Client: The target is a YdhG-like domain-containing protein from unclassified Candidatus Saccharibacteria, possibly just one domain of it, and the binder is a nanobody.

Target sequence: MSAIDDYFQTITPDQAAELERIRALVKAAAPDVEELIEYGIPAFKYKGKYMIGFAIYKKHISLFPSSEPIEVFEDDLTNFTVSKGTIQFSLQNKIPTSLLKKIISHRIKSIDAITKGAK

Starting nanobody: QVQLVESGGGLVQPGGSLRLSCAASRSFSSFLFVGWYRQAPGKERESVASHLFGGDTYYADSVKGRFTISRDNAKNTVYLQMNSLKPEDTAVYYCTTLDDETGEESWGQGTQVTVSS

Co-folded model of the target and the binder:
Amino acid sequence: MSAIDDYFQTITPDQAAELERIRALVKAAAPDVEELIEYGIPAFKYKGKYMIGFAIYKKHISLFPSSEPIEVFEDDLTNFTVSKGTIQFSLQNKIPTSLLKKIISHRIKSIDAITKGAK
Amino acid sequence: QVQLVESGGGLVQPGGSLRLSCAASRSFSSFLFVGWYRQAPGKERESVASHLFGGDTYYADSVKGRFTISRDNAKNTVYLQMNSLKPEDTAVYYCTTLDDETGEESWGQGTQVTVSS
Repeated sequence: MSAIDDYFQTITPDQAAELERIRALVKAAAPDVEELIEYGIPAFKYKGKYMIGFAIYKKHISLFPSSEPIEVFEDDLTNFTVSKGTIQFSLQNKIPTSLLKKIISHRIKSIDAITKGAK
Repeated sequence: QVQLVESGGGLVQPGGSLRLSCAASRSFSSFLFVGWYRQAPGKERESVASHLFGGDTYYADSVKGRFTISRDNAKNTVYLQMNSLKPEDTAVYYCTTLDDETGEESWGQGTQVTVSS
């Protein structure tokens, strides 16, 4: 049982199902991620570094992939409200699985590059 | 490497107020998240309040309505206004940041807040 499971008990079943979809994609790409609550939100650490997080708010859902994936995939995000480091979406306007996979993969590669460069 | 310096802690009576400050050595545009954690003796540290990119904020249930996080980007400083303080708020308070590019966490040295009569 992870801290993210506790968070899922505080939201609606439909919201939990959507966040579970994203969690499953993260864990498929990086099975060894650490799940935690960080800065008050569900988050994943890969190789000890913040990878991606998400949270339910009253009028939207936020994905926090950091700024670089949003810049890289900007053309794929035109149907979403974006800001630095944040993608806002909803149960009625979900981020497609293929785009989520691209964002997740980009975060993994970025962390791997920083980790290898530090050695 | 980010340096974070907290200030504003001290001894205060129940019902009192304190304002914590945290100055960062880099622009706040570099941080995906900025926030305050606290740790009381013998307890695990816990998130108190956070400022997230996009303008969203987080407050722990135990401090909602009493604490307010804010920032002054020109001074690279984040604040925690703590009102209606209770003995349960006694802890070392840490300023923390999450680097937007690297995903690395940075922590200040901590500032002691003691609420007692």

Where do they meet?

Consultant: On a patch of target strands and loops that includes Y39, Y50, F64 and K84, bordered by helical residues such as S67, R107 and I114. Every structure and binding outcome here is a computed prediction, not a measurement. Numbering runs sequentially along each chain, with no antibody scheme. Each trial is compared with the working design, the best so far, which is initially your starting nanobody.

Client: What does G103T do in the nanobody's CDR3?

Consultant: Predicted binding is about the same. Glycine makes a backbone hydrogen bond with target Y50, whereas threonine packs against that residue, and the binder's T102 and E104 lose some packing. The edit is not kept.

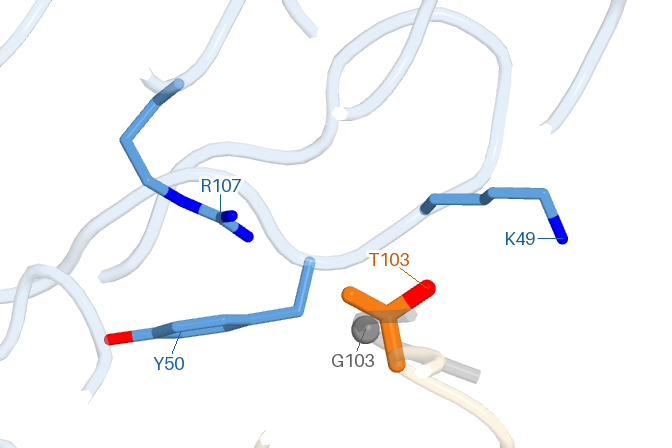
G103T near target K49, Y50 and R107, with the old side chain gray, the new one orange and target residues blue. The close-ups each come from a single predicted structure, whose polar contacts are dashed; a bond that most other predictions lack is treated as absent in the text.

Client: And D100V with E101N, in the same loop?

Consultant: That is a poorer predicted binder. D100 hydrogen-bonds to both the side chain and backbone of target S67. Valine can bond only through its own backbone, and it packs on target K84. N101 adds a bond to S67, where glutamate only grazed target R107 and I114. Losing the aspartate may be the cost, but the pair doesn't isolate it.

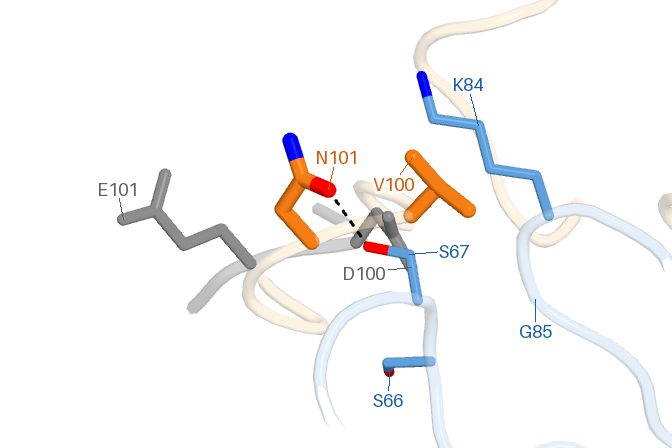
D100V and E101N with target S66, S67, K84 and G85.

Client: What about T102S, also in CDR3?

Consultant: It makes no real difference to predicted binding. Threonine rests against target I114, while serine, a methyl group smaller, hardly reaches it. That contact seems dispensable, though the working design keeps its threonine.

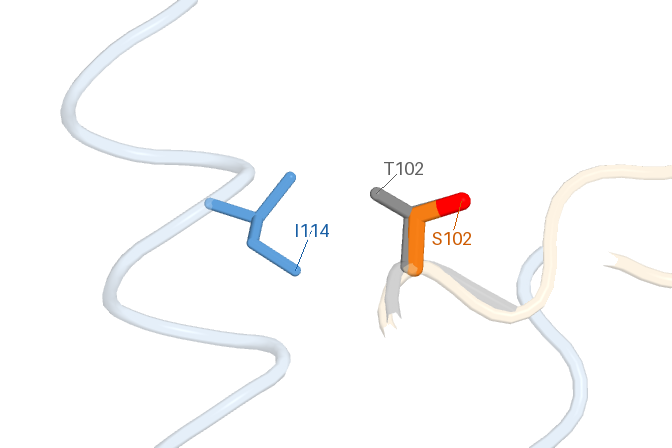
T102S beside target I114.

Client: How do the CDR3 edits L98T and D100E fare together?

Consultant: They give a far poorer predicted binder. Like leucine, T98 packs on target Y39 and Y50, and it adds hydrogen bonds to Y39. E100 retains the bonds to target S67. Elsewhere, binder S50 loses its bond to Y39 and binder L32 leaves target G85. These changes hardly explain so large a drop, and neither edit can be singled out.

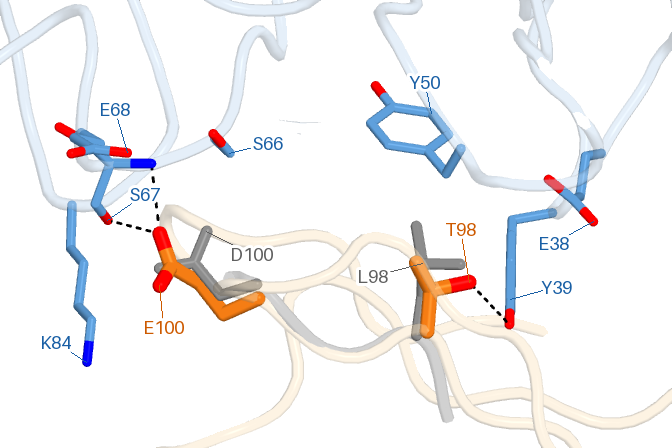
L98T and D100E with target Y39, Y50, S66, S67 and K84.

Client: Further along CDR3, what does E104Y do?

Consultant: The result is a poorer predicted binder. Tyrosine packs on target K49 and I114 but cannot replace glutamate's salt bridge to K49, and binder D56 loses its bond to target S62. The charge pair may contribute more than the ring does.

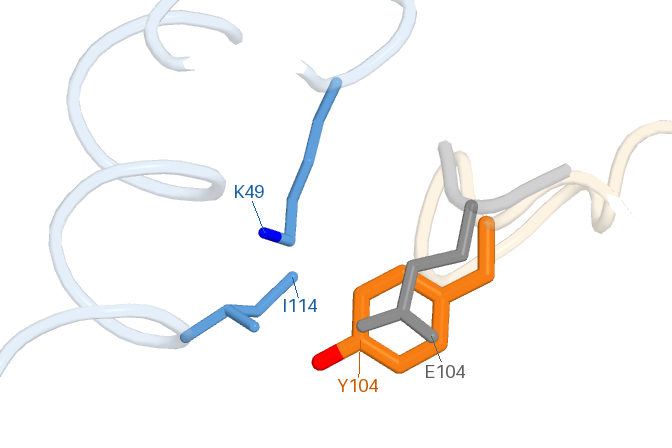
E104Y with target K49 and I114.

Client: Back at position 103, what about G103Q?

Consultant: Predicted binding stays level, so glycine remains. Glutamine gives up the backbone bond with target Y50, packs on target K49 and hydrogen-bonds to target R107. Binder E104 also loses its salt bridge, so that bridge is apparently not essential when other contacts form.

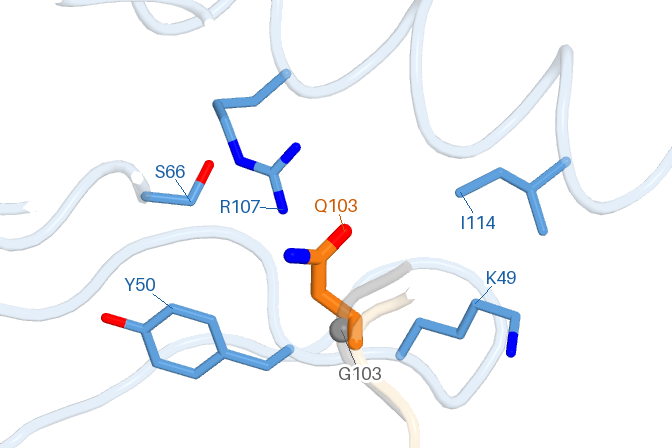
G103Q with target K49, Y50 and R107.

Client: What happens with D100I alone?

Consultant: It is a poorer predicted binder. Isoleucine keeps a backbone bond with target S67 and packs on target K84 and G85, but its side chain cannot hydrogen-bond. Binder S29 and F53 also lose their backbone bonds to the target. I infer that hydrophobic packing is a poor substitute for aspartate here.

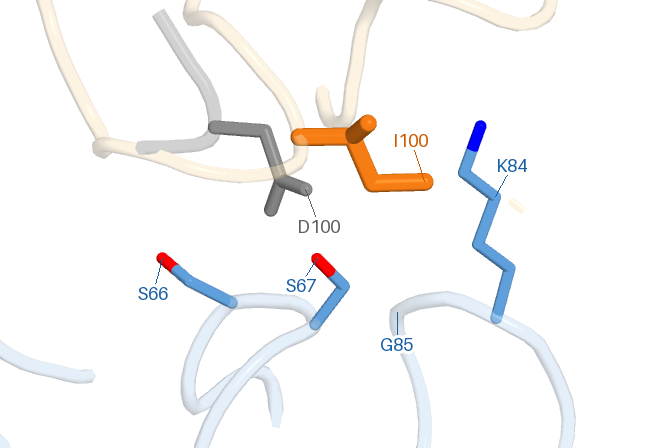
D100I with target S66, S67, K84 and G85.

Client: Over in CDR2, how does L52E do?

Consultant: It is neither a better nor a poorer predicted binder, and is not adopted. Glutamate packs on target F64 as leucine does, and hydrogen-bonds to target T86, while binder F53 loses its own bond to T86. A charge seems tolerable here, perhaps because its tip finds a polar partner.

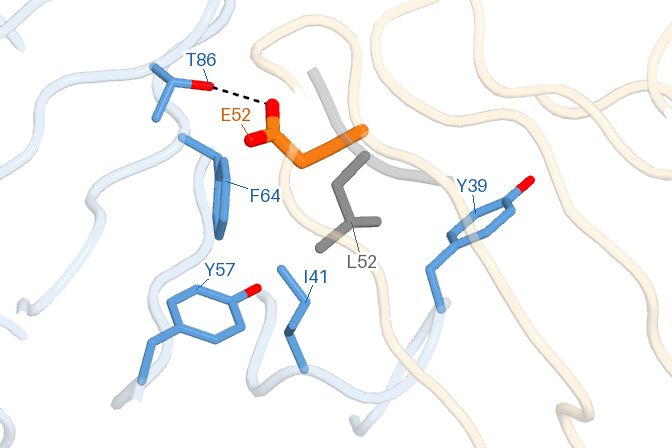
L52E with target I41, F64 and T86.

Client: And Y58W, also in CDR2?

Consultant: The prediction is essentially unchanged, and tyrosine stays. It lies against target Y39 and G40, whereas tryptophan covers only G40. Elsewhere, binder D100 gains a salt bridge to target K84 and binder F53 loses its backbone bond. Either ring seems to serve.

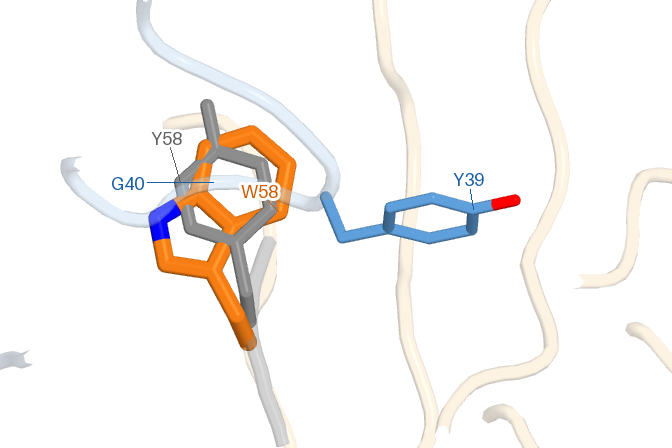
Y58W with target Y39 and G40.

Client: In CDR1, what comes of S29D with L32I?

Consultant: They leave predicted binding about where it is, and neither is kept. Position 29 bonds to target K84 through its backbone, which aspartate can do as well as serine. I32 holds leucine's packing on target Y50 and S66 but loses G85.

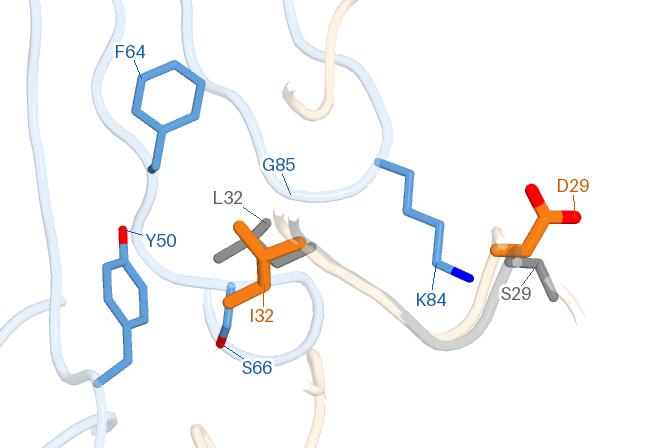
S29D and L32I with target Y50, S66, K84 and G85.

Client: What does Y58G do in CDR2?

Consultant: It makes a poorer predicted binder. Without the ring, position 58 has no stable contact with target Y39 or G40. Binder S47 gains a bond to G40, but binder F33, F53 and T96 each lose a contact. Since tryptophan is tolerated, a broad side chain lying over G40 probably matters.

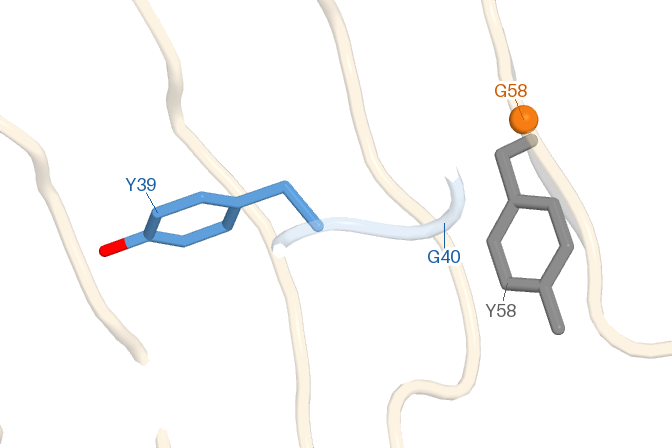
Y58G with target Y39 and G40.

Client: How about E105W, near the end of CDR3?

Consultant: That is a far poorer predicted binder. Glutamate forms a salt bridge with target K45 while sitting close to the like-charged target E38. With tryptophan, the complex has no reliably predicted arrangement, so there are no new contacts to interpret. Excess bulk is only a guess.

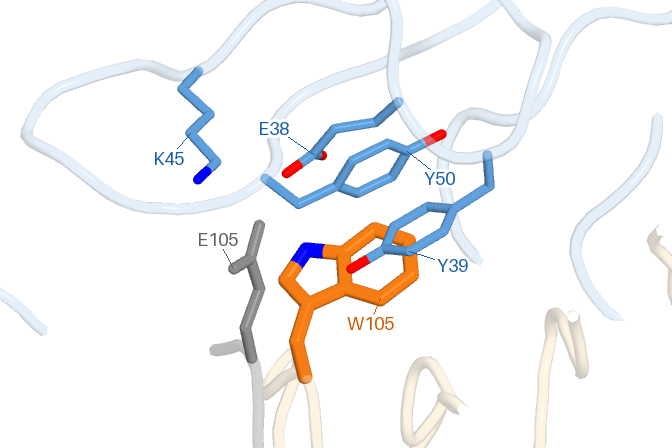
E105W with target E38, Y39, K45 and Y50.

Client: And D100S in that loop?

Consultant: This one is a much poorer predicted binder. Serine keeps only a backbone bond with target S67, and binder L32, T102 and G103 each lose a contact. Being small and polar is apparently not enough: aspartate's carboxylate may help position this stretch of CDR3.

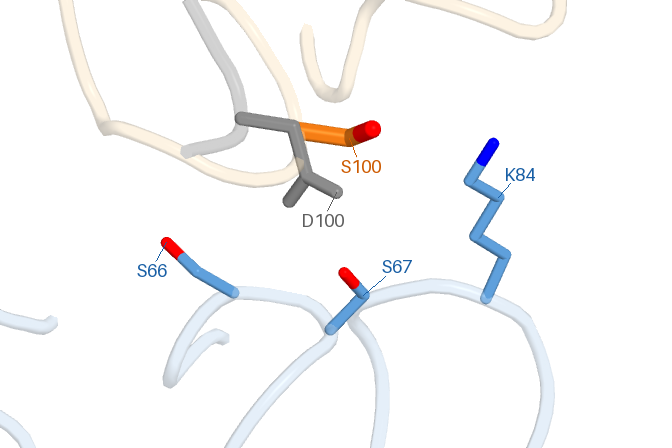
D100S with target S66, S67 and K84.

Client: What does F33M do in CDR1?

Consultant: It yields a better predicted binder and joins the working design. Methionine packs on the same target residues as phenylalanine: Y39, I41, Y50 and F64. Binder F31 gains a backbone bond to target K84, although binder Y37, F53 and Y58 each lose a contact. The contacts alone don't explain the gain, but a flexible hydrophobic chain may fit among the target's rings more easily than another ring.

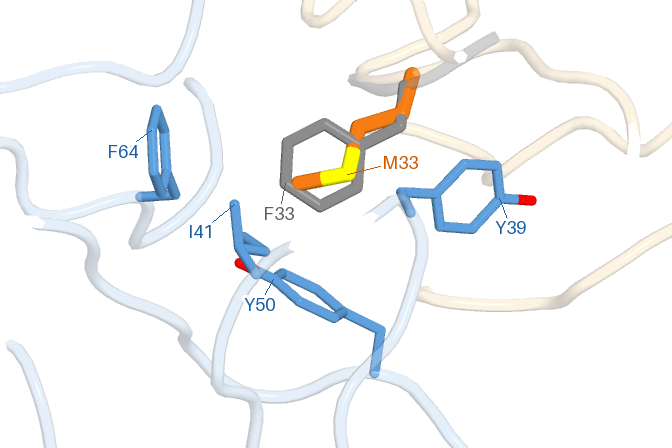
F33M with target Y39, I41, Y50 and F64.

Client: On that background, what about G103D with E105Y in CDR3?

Consultant: The pair is a far poorer predicted binder. D103 keeps the backbone bond with target Y50 and adds a salt bridge to target R107. Y105 trades the salt bridge with target K45 for a bond to target E38 and packing on E38, Y39, K45 and Y50. Binder F31 and D100 lose backbone bonds. The tryptophan result makes the ring at 105 a suspect, but D103 could share the blame.

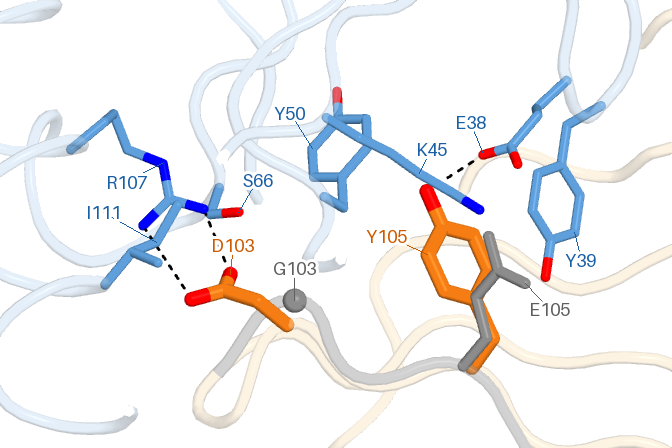
G103D and E105Y with target E38, Y39, K45, Y50 and R107.

Client: How does L52F in CDR2 fare with E105T in CDR3?

Consultant: Together they make a better predicted binder, and both join F33M in the working design. F52 keeps leucine's packing on target I41 and F64 and also reaches Y39, while binder M33 leaves I41 and binder D56 gains F64. T105 only brushes the target, giving up the salt bridge to K45 but also the like-charge encounter with E38. Fuller aromatic packing, relief of repulsion or both could be responsible.

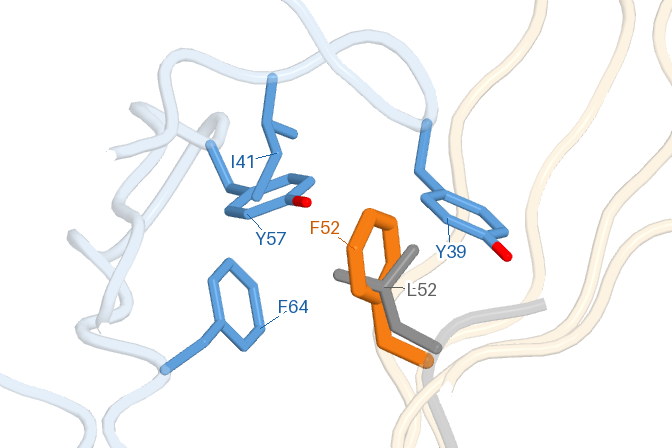
L52F with target Y39, I41, Y57 and F64.

Client: What does D100Y do to that design?

Consultant: It turns it into a far poorer predicted binder. Tyrosine spreads over target S66, S67, K84 and G85 and bonds to the K84 backbone, but aspartate's hydrogen bonds to S67 vanish. Binder F31 and G54 lose their backbone bonds with K84, and binder E101 approaches the like-charged target E68. The ring seems to disrupt more than it adds.

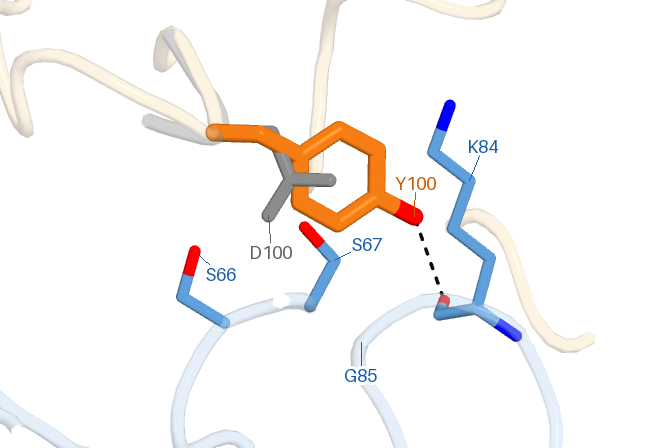
D100Y with target S66, S67, K84 and G85.

Client: And G103S in CDR3?

Consultant: Predicted binding holds steady, and the edit is not kept. Serine preserves the backbone bond with target Y50 and adds packing and hydrogen bonds involving Y50 and target R107. Binder D100 loses its bond to target S66, and binder T102 leaves target I114, so gains and losses may cancel.

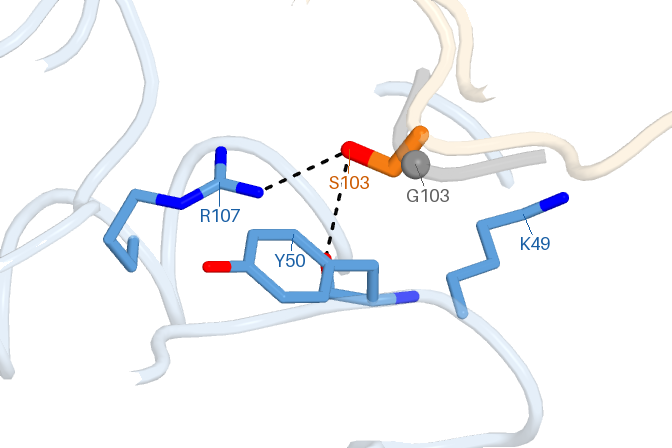
G103S with target K49, Y50 and R107.

Client: Which design is best overall?

Consultant: The one carrying F33M, L52F and E105T. It is a far better predicted binder than the start, and its interface is modelled with confidence.

Final nanobody: QVQLVESGGGLVQPGGSLRLSCAASRSFSSFLMVGWYRQAPGKERESVASHFFGGDTYYADSVKGRFTISRDNAKNTVYLQMNSLKPEDTAVYYCTTLDDETGETSWGQGTQVTVSS

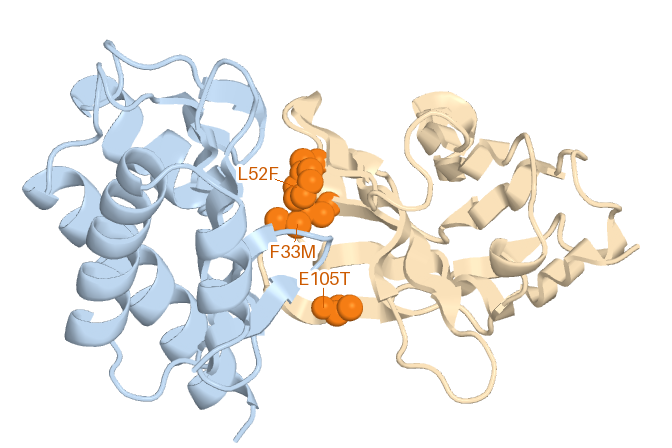
The final complex, with the target pale blue, the binder pale orange and side chains that differ from the start as orange spheres.

Client: So what does this target want from a binder?

Consultant: The predictions favor hydrophobic cover for target Y39, I41, Y50 and F64, supplied by binder L32, L98, a flexible methionine at 33 and phenylalanine at 52, the last tried only alongside T105. Binder Y37, S50 and T96 add hydrogen bonds to Y39, and CDR1 and CDR2 backbones hold target K84. The predictions also favor aspartate at binder position 100 against target S67, an aromatic ring at 58 over target G40, and glutamate over tyrosine at 104 beside target K49. Threonine suits 105, at least with F52, while 102 accepts serine and 103 accepts neutral polar residues without benefit.

They weigh against replacing D100, stripping the side chain from 58 or putting a large ring at 105. Extra contacts alone are no guide, since some designs that add them are far poorer predicted binders.